The target was the YbaB/EbfC family DNA-binding protein from Mycobacteroides abscessus.

Target sequence: MTTPTTGQPAVSGPAARSAQEIFESLDDHGKNDFVDKELDDVYDGLDRLIKKLGALKVKVESEDGRMAVTVAYNGRTVELYMDDGLTTQRDHLSLEREANELAALAWKEIQRMRQEIENKAIEFMPPG

Starting nanobody, numbered sequentially rather than by an antibody scheme: EVQLVESGGGLVQPGGSLRLSCAASGFTVGDYSMGWFRQAPGQEREFVAAIEGRGDNTDYSDSAEGRFTISRDNAKNTVYLQMNSLKPEDTGVYFCARLKIYSAYGIARVWGQGTQVTVSS

This is the structural model for those sequences.
Amino acid sequence: MTTPTTGQPAVSGPAARSAQEIFESLDDHGKNDFVDKELDDVYDGLDRLIKKLGALKVKVESEDGRMAVTVAYNGRTVELYMDDGLTTQRDHLSLEREANELAALAWKEIQRMRQEIENKAIEFMPPG
Amino acid sequence: EVQLVESGGGLVQPGGSLRLSCAASGFTVGDYSMGWFRQAPGQEREFVAAIEGRGDNTDYSDSAEGRFTISRDNAKNTVYLQMNSLKPEDTGVYFCARLKIYSAYGIARVWGQGTQVTVSS
Repeated sequence: MTTPTTGQPAVSGPAARSAQEIFESLDDHGKNDFVDKELDDVYDGLDRLIKKLGALKVKVESEDGRMAVTVAYNGRTVELYMDDGLTTQRDHLSLEREANELAALAWKEIQRMRQEIENKAIEFMPPG
Repeated sequence: EVQLVESGGGLVQPGGSLRLSCAASGFTVGDYSMGWFRQAPGQEREFVAAIEGRGDNTDYSDSAEGRFTISRDNAKNTVYLQMNSLKPEDTGVYFCARLKIYSAYGIARVWGQGTQVTVSS
């Protein structure tokens, strides 16, 4: 028997290669294209997140459903709902107090949603 | 007294469908934002879907988007969750809720008792 092959076991089947392994196997032109693709993917992901942030609105309703305040991402109140007759049934200080309480709750929720979206953006970004 | 009673849960195979119902009493469902949440064993309760009070806007979690549809029938004072293309990860107790805060994540103050949904082959 004169065919001993002192070889490594053959690589069996296709193994998934890491992005770094693929990158290192490319010539200079391929390396540039790979980086361009990765940057485009990151940019598209960031663009989607920025659009989600800009579209955030939160509506907070009073316990009796007769008042609701809607607040946008930037903290602006974009809608105030009051049921018919509410302004004749309650004094204006009481109405202002409740509207401000609803707006504060809405703003707190906006801040929570913003933080959650920003946390997802960090997870999306490639490590340094 | 404000009450929410869910029904329609059960055992279903992957790819199947279920329709959950939430019968409300003590208030008019069309006047309030309403939502569905779910909780798997050992997990925190998570948002699934919401429908805006005094409006027609709806919002869904990422996992529900495209597969689940929230709706309501004001004549029956009932909110529905149509669940299609069910997956094992949809398994859990589904809760109906009256929302204090209508948002993509929903904040609820009034809850139903829940209905079990099990997706298993």

All structures and changes in binding described here were predicted computationally, and none was measured in the lab.

The first variant, R54S/R109K, scored below the starting design, which served as the baseline. It exchanged a long, positive side chain in CDR2 for a small polar one, and replaced a CDR3 arginine with a lysine of the same charge. Neither design could be placed reliably on the target, so contacts could not explain the decrease.

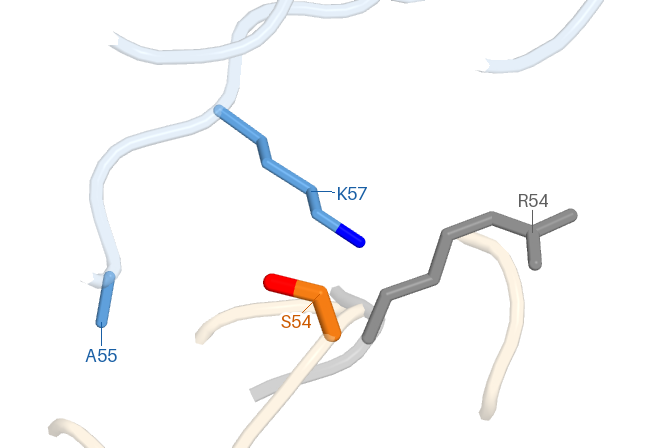
R54S near target Ala55 and Lys57, with the old binder laid onto the new pose, the old side chain in gray, the new one in orange and target residues in blue. Each close-up shows one of several predicted models, with close polar atoms joined by dashes; some don't hold up in repeat predictions, and the text doesn't count them.

Predicted affinity decreased with S33R, which put a large cation in place of a small hydroxyl side chain in CDR1. The binding mode was uncertain both before and after, leaving it open whether size, charge or the lost hydroxyl mattered.

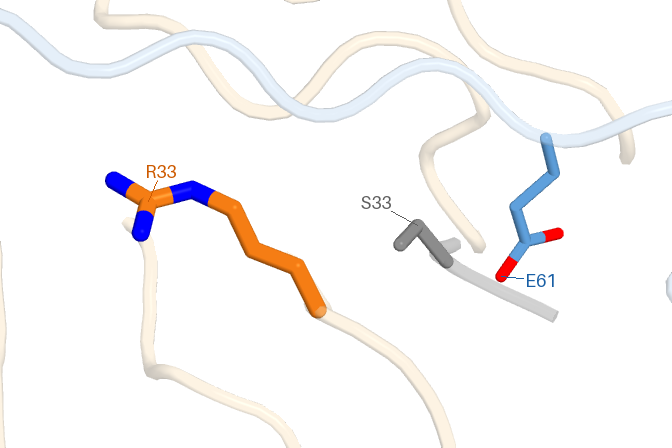
S33R shown with target Glu61.

For Y102F in CDR3, the predicted effect was negative. The mutation kept the aromatic ring and removed only its hydroxyl, but without a dependable model of either complex, that group could not be assigned a partner.

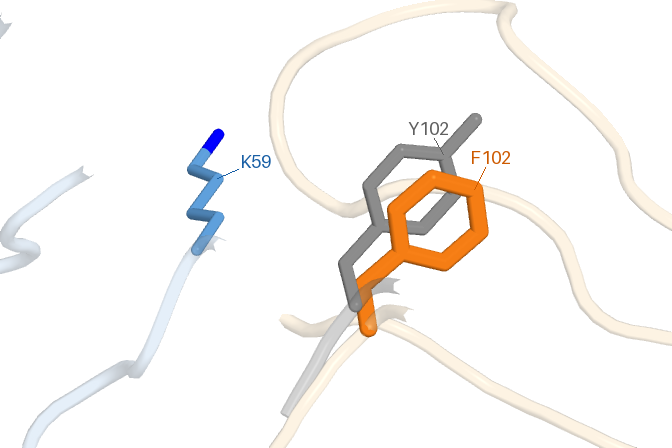
Y102F shown with target Lys59.

The CDR1 pair Y32Q/S33G scored below the baseline. A ring became a flexible amide, and its neighbour lost its side chain altogether, a change that generally loosens a loop. The nanobody's placement remained unresolved, and the effects of the two mutations could not be separated.

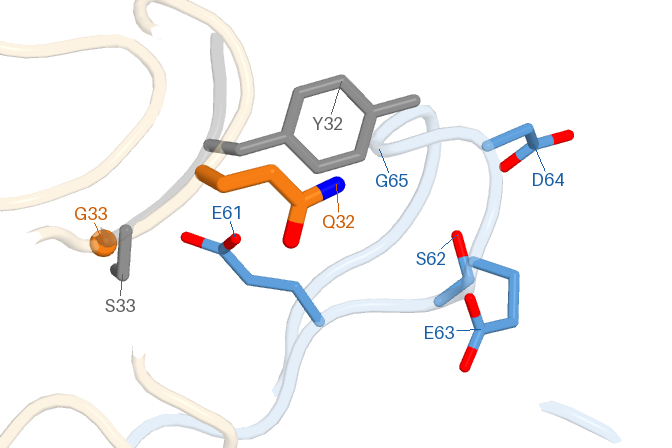
Y32Q/S33G beside target Glu61 through Gly65.

With K100N/S103H in CDR3, predicted affinity decreased. Asparagine shortened position 100 and removed its positive charge, while histidine added a ring at position 103. Again there were no trustworthy contacts to interpret, and the starting design remained the baseline.

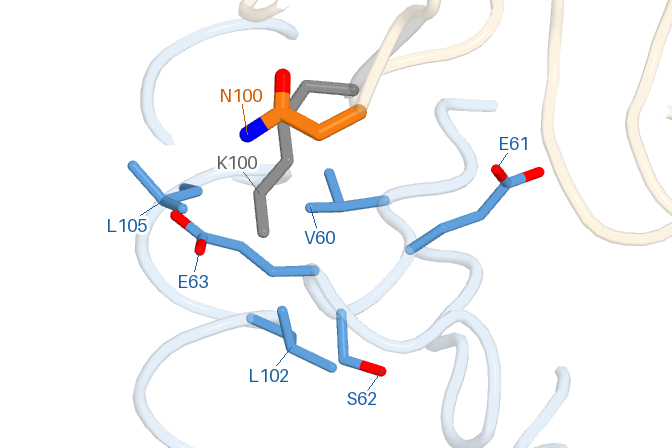
K100N shown with target Val60 through Glu63, Leu102 and Leu105.

K100R/S103P, at the same two positions, scored above the starting design and became the baseline. The nanobody now had a credible placement on the target. Its Arg100 paired backbone to backbone with Glu61 in a target strand and made a further hydrogen bond to that residue's main chain. It also lay against Glu63 in the adjoining target loop and formed a salt bridge with it. Binder Pro103 rested on the hydrophobic side chains of target Val58 and Met113. Arginine's branched, charged tip plausibly suited the acidic loop, while proline may have stiffened CDR3 and supplied a nonpolar face. Neither mutation was tried alone, so the gain belonged to the pair.

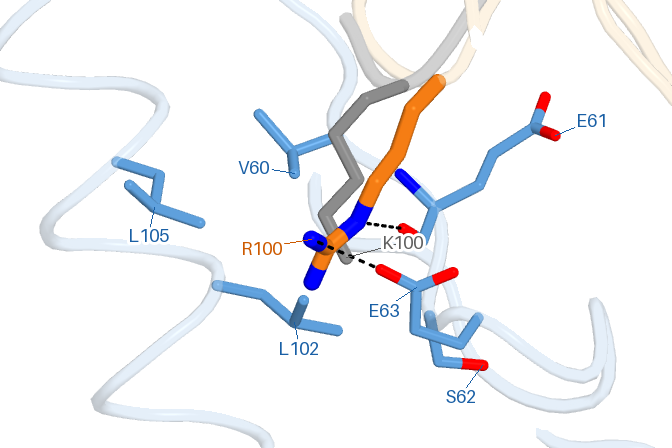
K100R shown with target Val60 through Glu63, Leu102 and Leu105.

On this baseline, S33N had a negative predicted effect. Ser33 in CDR1 had hydrogen-bonded to target Glu61 through both its backbone and its side chain, whereas the asparagine variant had no well-defined binding mode. A short hydroxyl side chain can hold a carboxylate close to the main chain, and the longer amide probably could not reproduce that geometry.

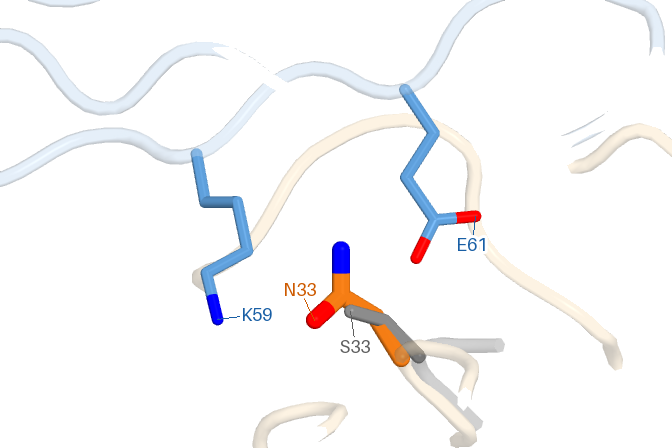
S33N shown with target Lys59 and Glu61.

R54V in CDR2 decreased predicted affinity. Binder Arg54 had hydrogen-bonded to the backbone of target Gly65 and to target Tyr81, while also lying against that tyrosine. With valine, the complex could no longer be modelled with confidence. A short, branched side chain with no polar group was presumably unable to span those two sites.

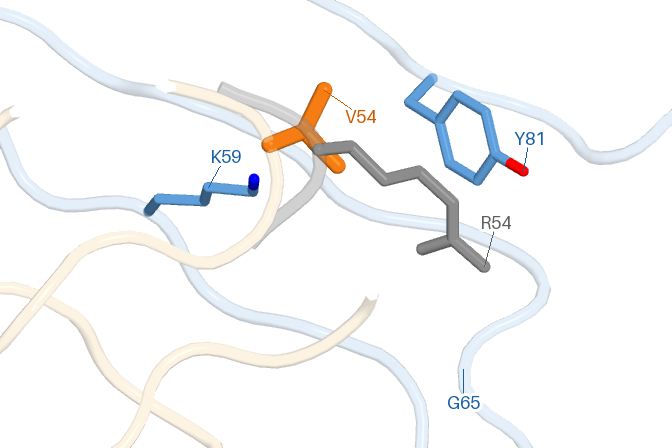
R54V shown with target Lys59, Gly65 and Tyr81.

The P103E variant scored below the baseline. Proline's contacts from CDR3 to target Val58 and Met113 gave way to an uncertain placement. Glutamate would have brought a charge to a hydrophobic patch and released the backbone constraint of the ring, and either could have accounted for the decrease.

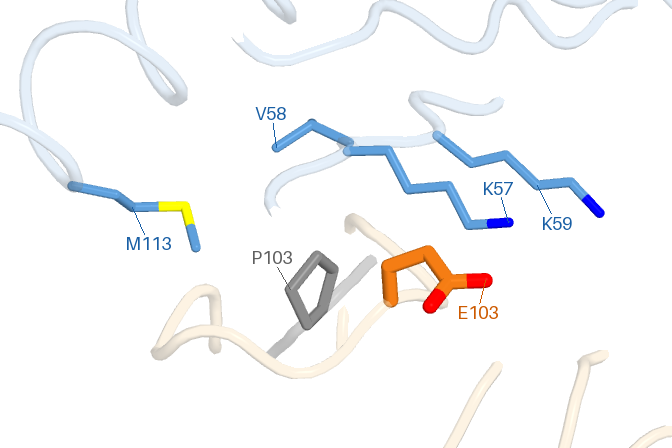
P103E shown with target Lys57, Val58, Lys59 and Met113.

The predicted effect of I101N was negative. Ile101 in CDR3 had nestled against Val60 in the target strand and Glu109 in a target helix, and the variant lacked a reliable orientation. Asparagine is not far from isoleucine in size but is polar, which suggested that this site between strand and helix preferred a hydrocarbon surface.

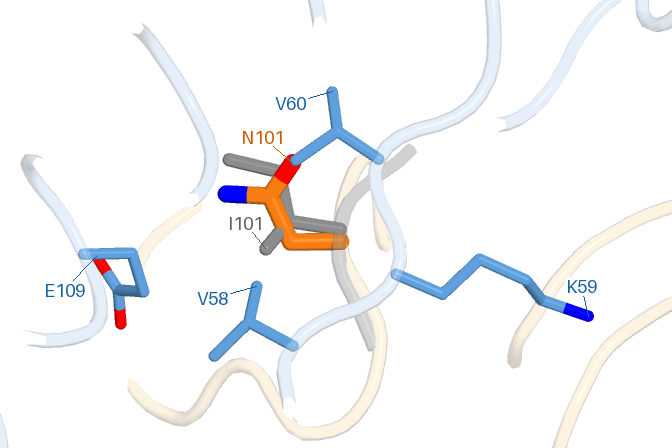
I101N shown with target Val58, Lys59, Val60 and Glu109.

D31G left predicted affinity essentially unchanged and was not carried forward. Asp31 in CDR1 had only grazed target Glu61, and glycine did the same. Removing a negative charge near a target glutamate might have been expected to help, but the position appeared too peripheral for that to matter.

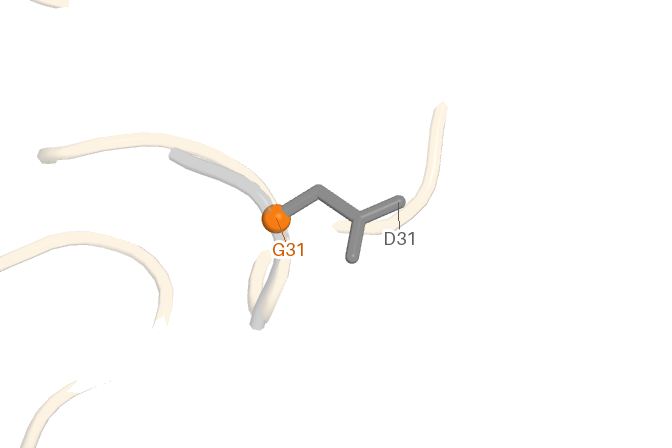
D31G, with no target residue close enough to be drawn.

Predicted affinity decreased with I101W. The fit of binder Ile101 against target Val60 and Glu109 was replaced by a poorly determined complex. Tryptophan is also hydrophobic, but its broad, rigid rings may have been too large for the space. Taken with the asparagine result, this pointed to a need for both nonpolar character and compact shape at this CDR3 position.

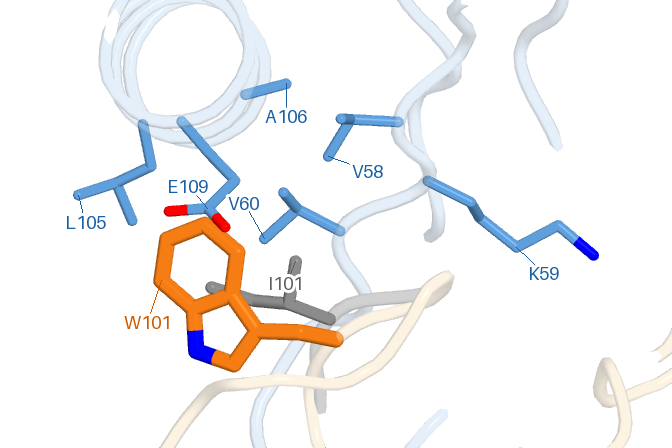
I101W shown with target Val58 through Val60, Leu105, Ala106 and Glu109.

S33R/Y102P scored far below the baseline. Binder Ser33 had held target Glu61, and binder Tyr102 had made a main-chain hydrogen bond with the backbone of target Lys59. No convincing arrangement emerged for the variant. Arginine may have crowded a CDR1 site suited to serine, while proline, which lacks an amide hydrogen and restricts the backbone, may have disrupted the pairing of CDR3 with the target strand. How the large loss divided between them was unknown.

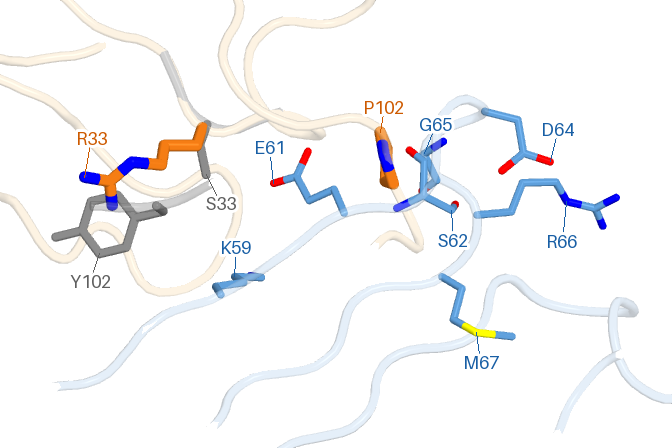
S33R/Y102P laid onto the earlier design's pose, with target residues including Lys59, Glu61, Ser62, Asp64 and Gly65.

For R109H in CDR3, the predicted effect was about neutral, and the baseline kept its arginine. Binder Arg109 had formed a salt bridge with target Glu63. Histidine instead leaned against that glutamate and hydrogen-bonded to its backbone. The new contacts apparently made up for the lost ion pair, so a full positive charge did not seem essential here.

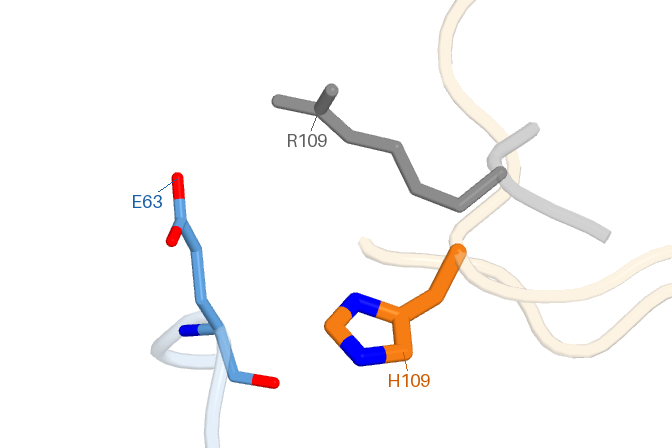
R109H shown with target Glu63.

Y105T increased predicted affinity and was carried forward. Tyr105 in CDR3 had lain against the target's helical residues Arg112 and Met113, whereas the smaller threonine sat against target Glu109, about one turn earlier. The contacts alone did not explain why this exchange helped. One possibility was that a less bulky side chain let the loop settle more comfortably beside the helix.

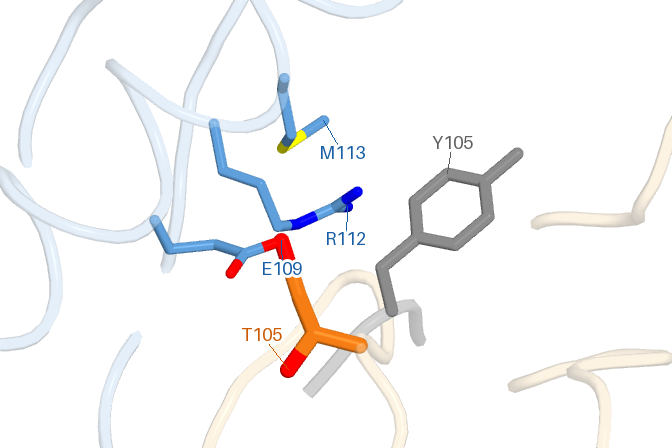
Y105T shown with target Glu109, Arg112 and Met113.

Y32R scored far above the threonine-containing baseline and replaced it. Tyr32 in CDR1 had hydrogen-bonded to the backbone of target Asp64 and rested on target Gly65. Arginine kept the Gly65 contact, moved the hydrogen bond to the backbone of target Glu63, and added a salt bridge with target Glu61. The large gain most likely reflected charge complementarity: arginine could lie along the loop and donate a hydrogen bond much as tyrosine had, while bringing a positive charge to a stretch with three acidic residues.

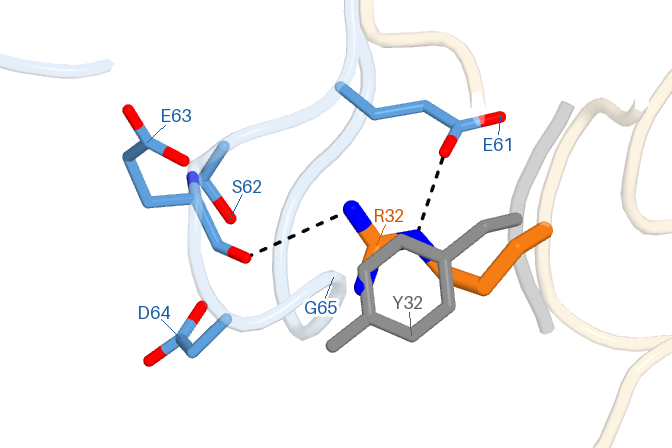
Y32R beside target Glu61 through Gly65.

The predicted effect of Y102R was strongly negative, and the baseline stood. Tyr102 in CDR3 had paired with target Lys59 through their backbones, and the arginine variant could not be positioned with any certainty. Arginine can make the same main-chain bond, so that contact did not explain the loss. Repulsion from target Lys59 may have contributed, but phenylalanine had also scored below tyrosine in the starting design, which hinted at a preference for tyrosine itself.

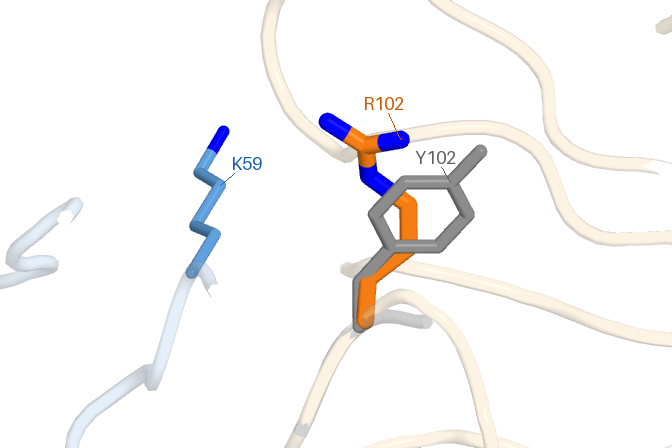
Y102R shown with target Lys59.

The best design overall carried Y32R/K100R/S103P/Y105T. It scored far above the starting nanobody, and its interface was predicted with moderate confidence.

Final sequence: EVQLVESGGGLVQPGGSLRLSCAASGFTVGDRSMGWFRQAPGQEREFVAAIEGRGDNTDYSDSAEGRFTISRDNAKNTVYLQMNSLKPEDTGVYFCARLRIYPATGIARVWGQGTQVTVSS

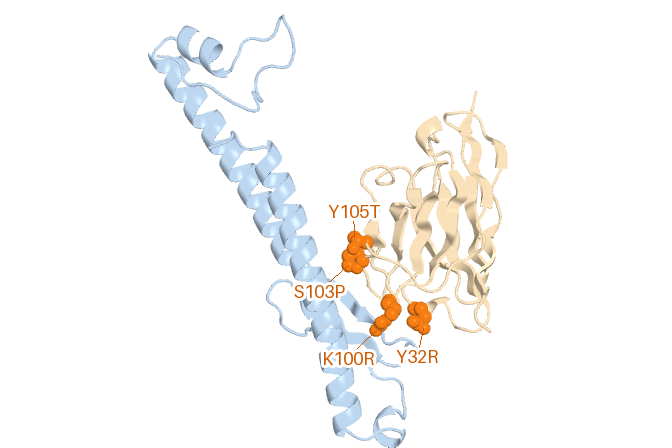
The whole final complex, with the target in pale blue, the binder in pale orange and the side chains that differ from the start as orange spheres.

The predictions favored a binder that ran CDR3 along the target strand from Val58 to Glu61 and offered positive charge to target Glu61 and Glu63. Binder Arg100 and Tyr102 supplied the backbone pairing, and binder Arg32, Arg100 and Arg109 supplied the salt bridges, with histidine serving about equally well at position 109. Compact nonpolar residues suited the surface between strand and helix, with binder Ile101 on target Val60 and binder Pro103 on target Val58 and Met113. Threonine was preferred to tyrosine at binder position 105. In CDR1, a small hydroxyl at position 33 suited target Glu61, and in CDR2 a long hydrogen-bond donor at position 54 reached target Gly65 and Tyr81. Binder Glu52 and Gly53 engaged target Lys59 through a salt bridge and a backbone hydrogen bond, respectively, although Glu52 also lay near the like charge of target Glu79 and neither position was varied.

The predictions argued against larger side chains at binder position 33, a short hydrophobic one at 54, a polar or very bulky one at 101, replacement of the tyrosine at 102, and an acid at 103. Added positive charge was favored at position 32, where it reached a target carboxylate while preserving the existing fit, but not at positions 33 or 102.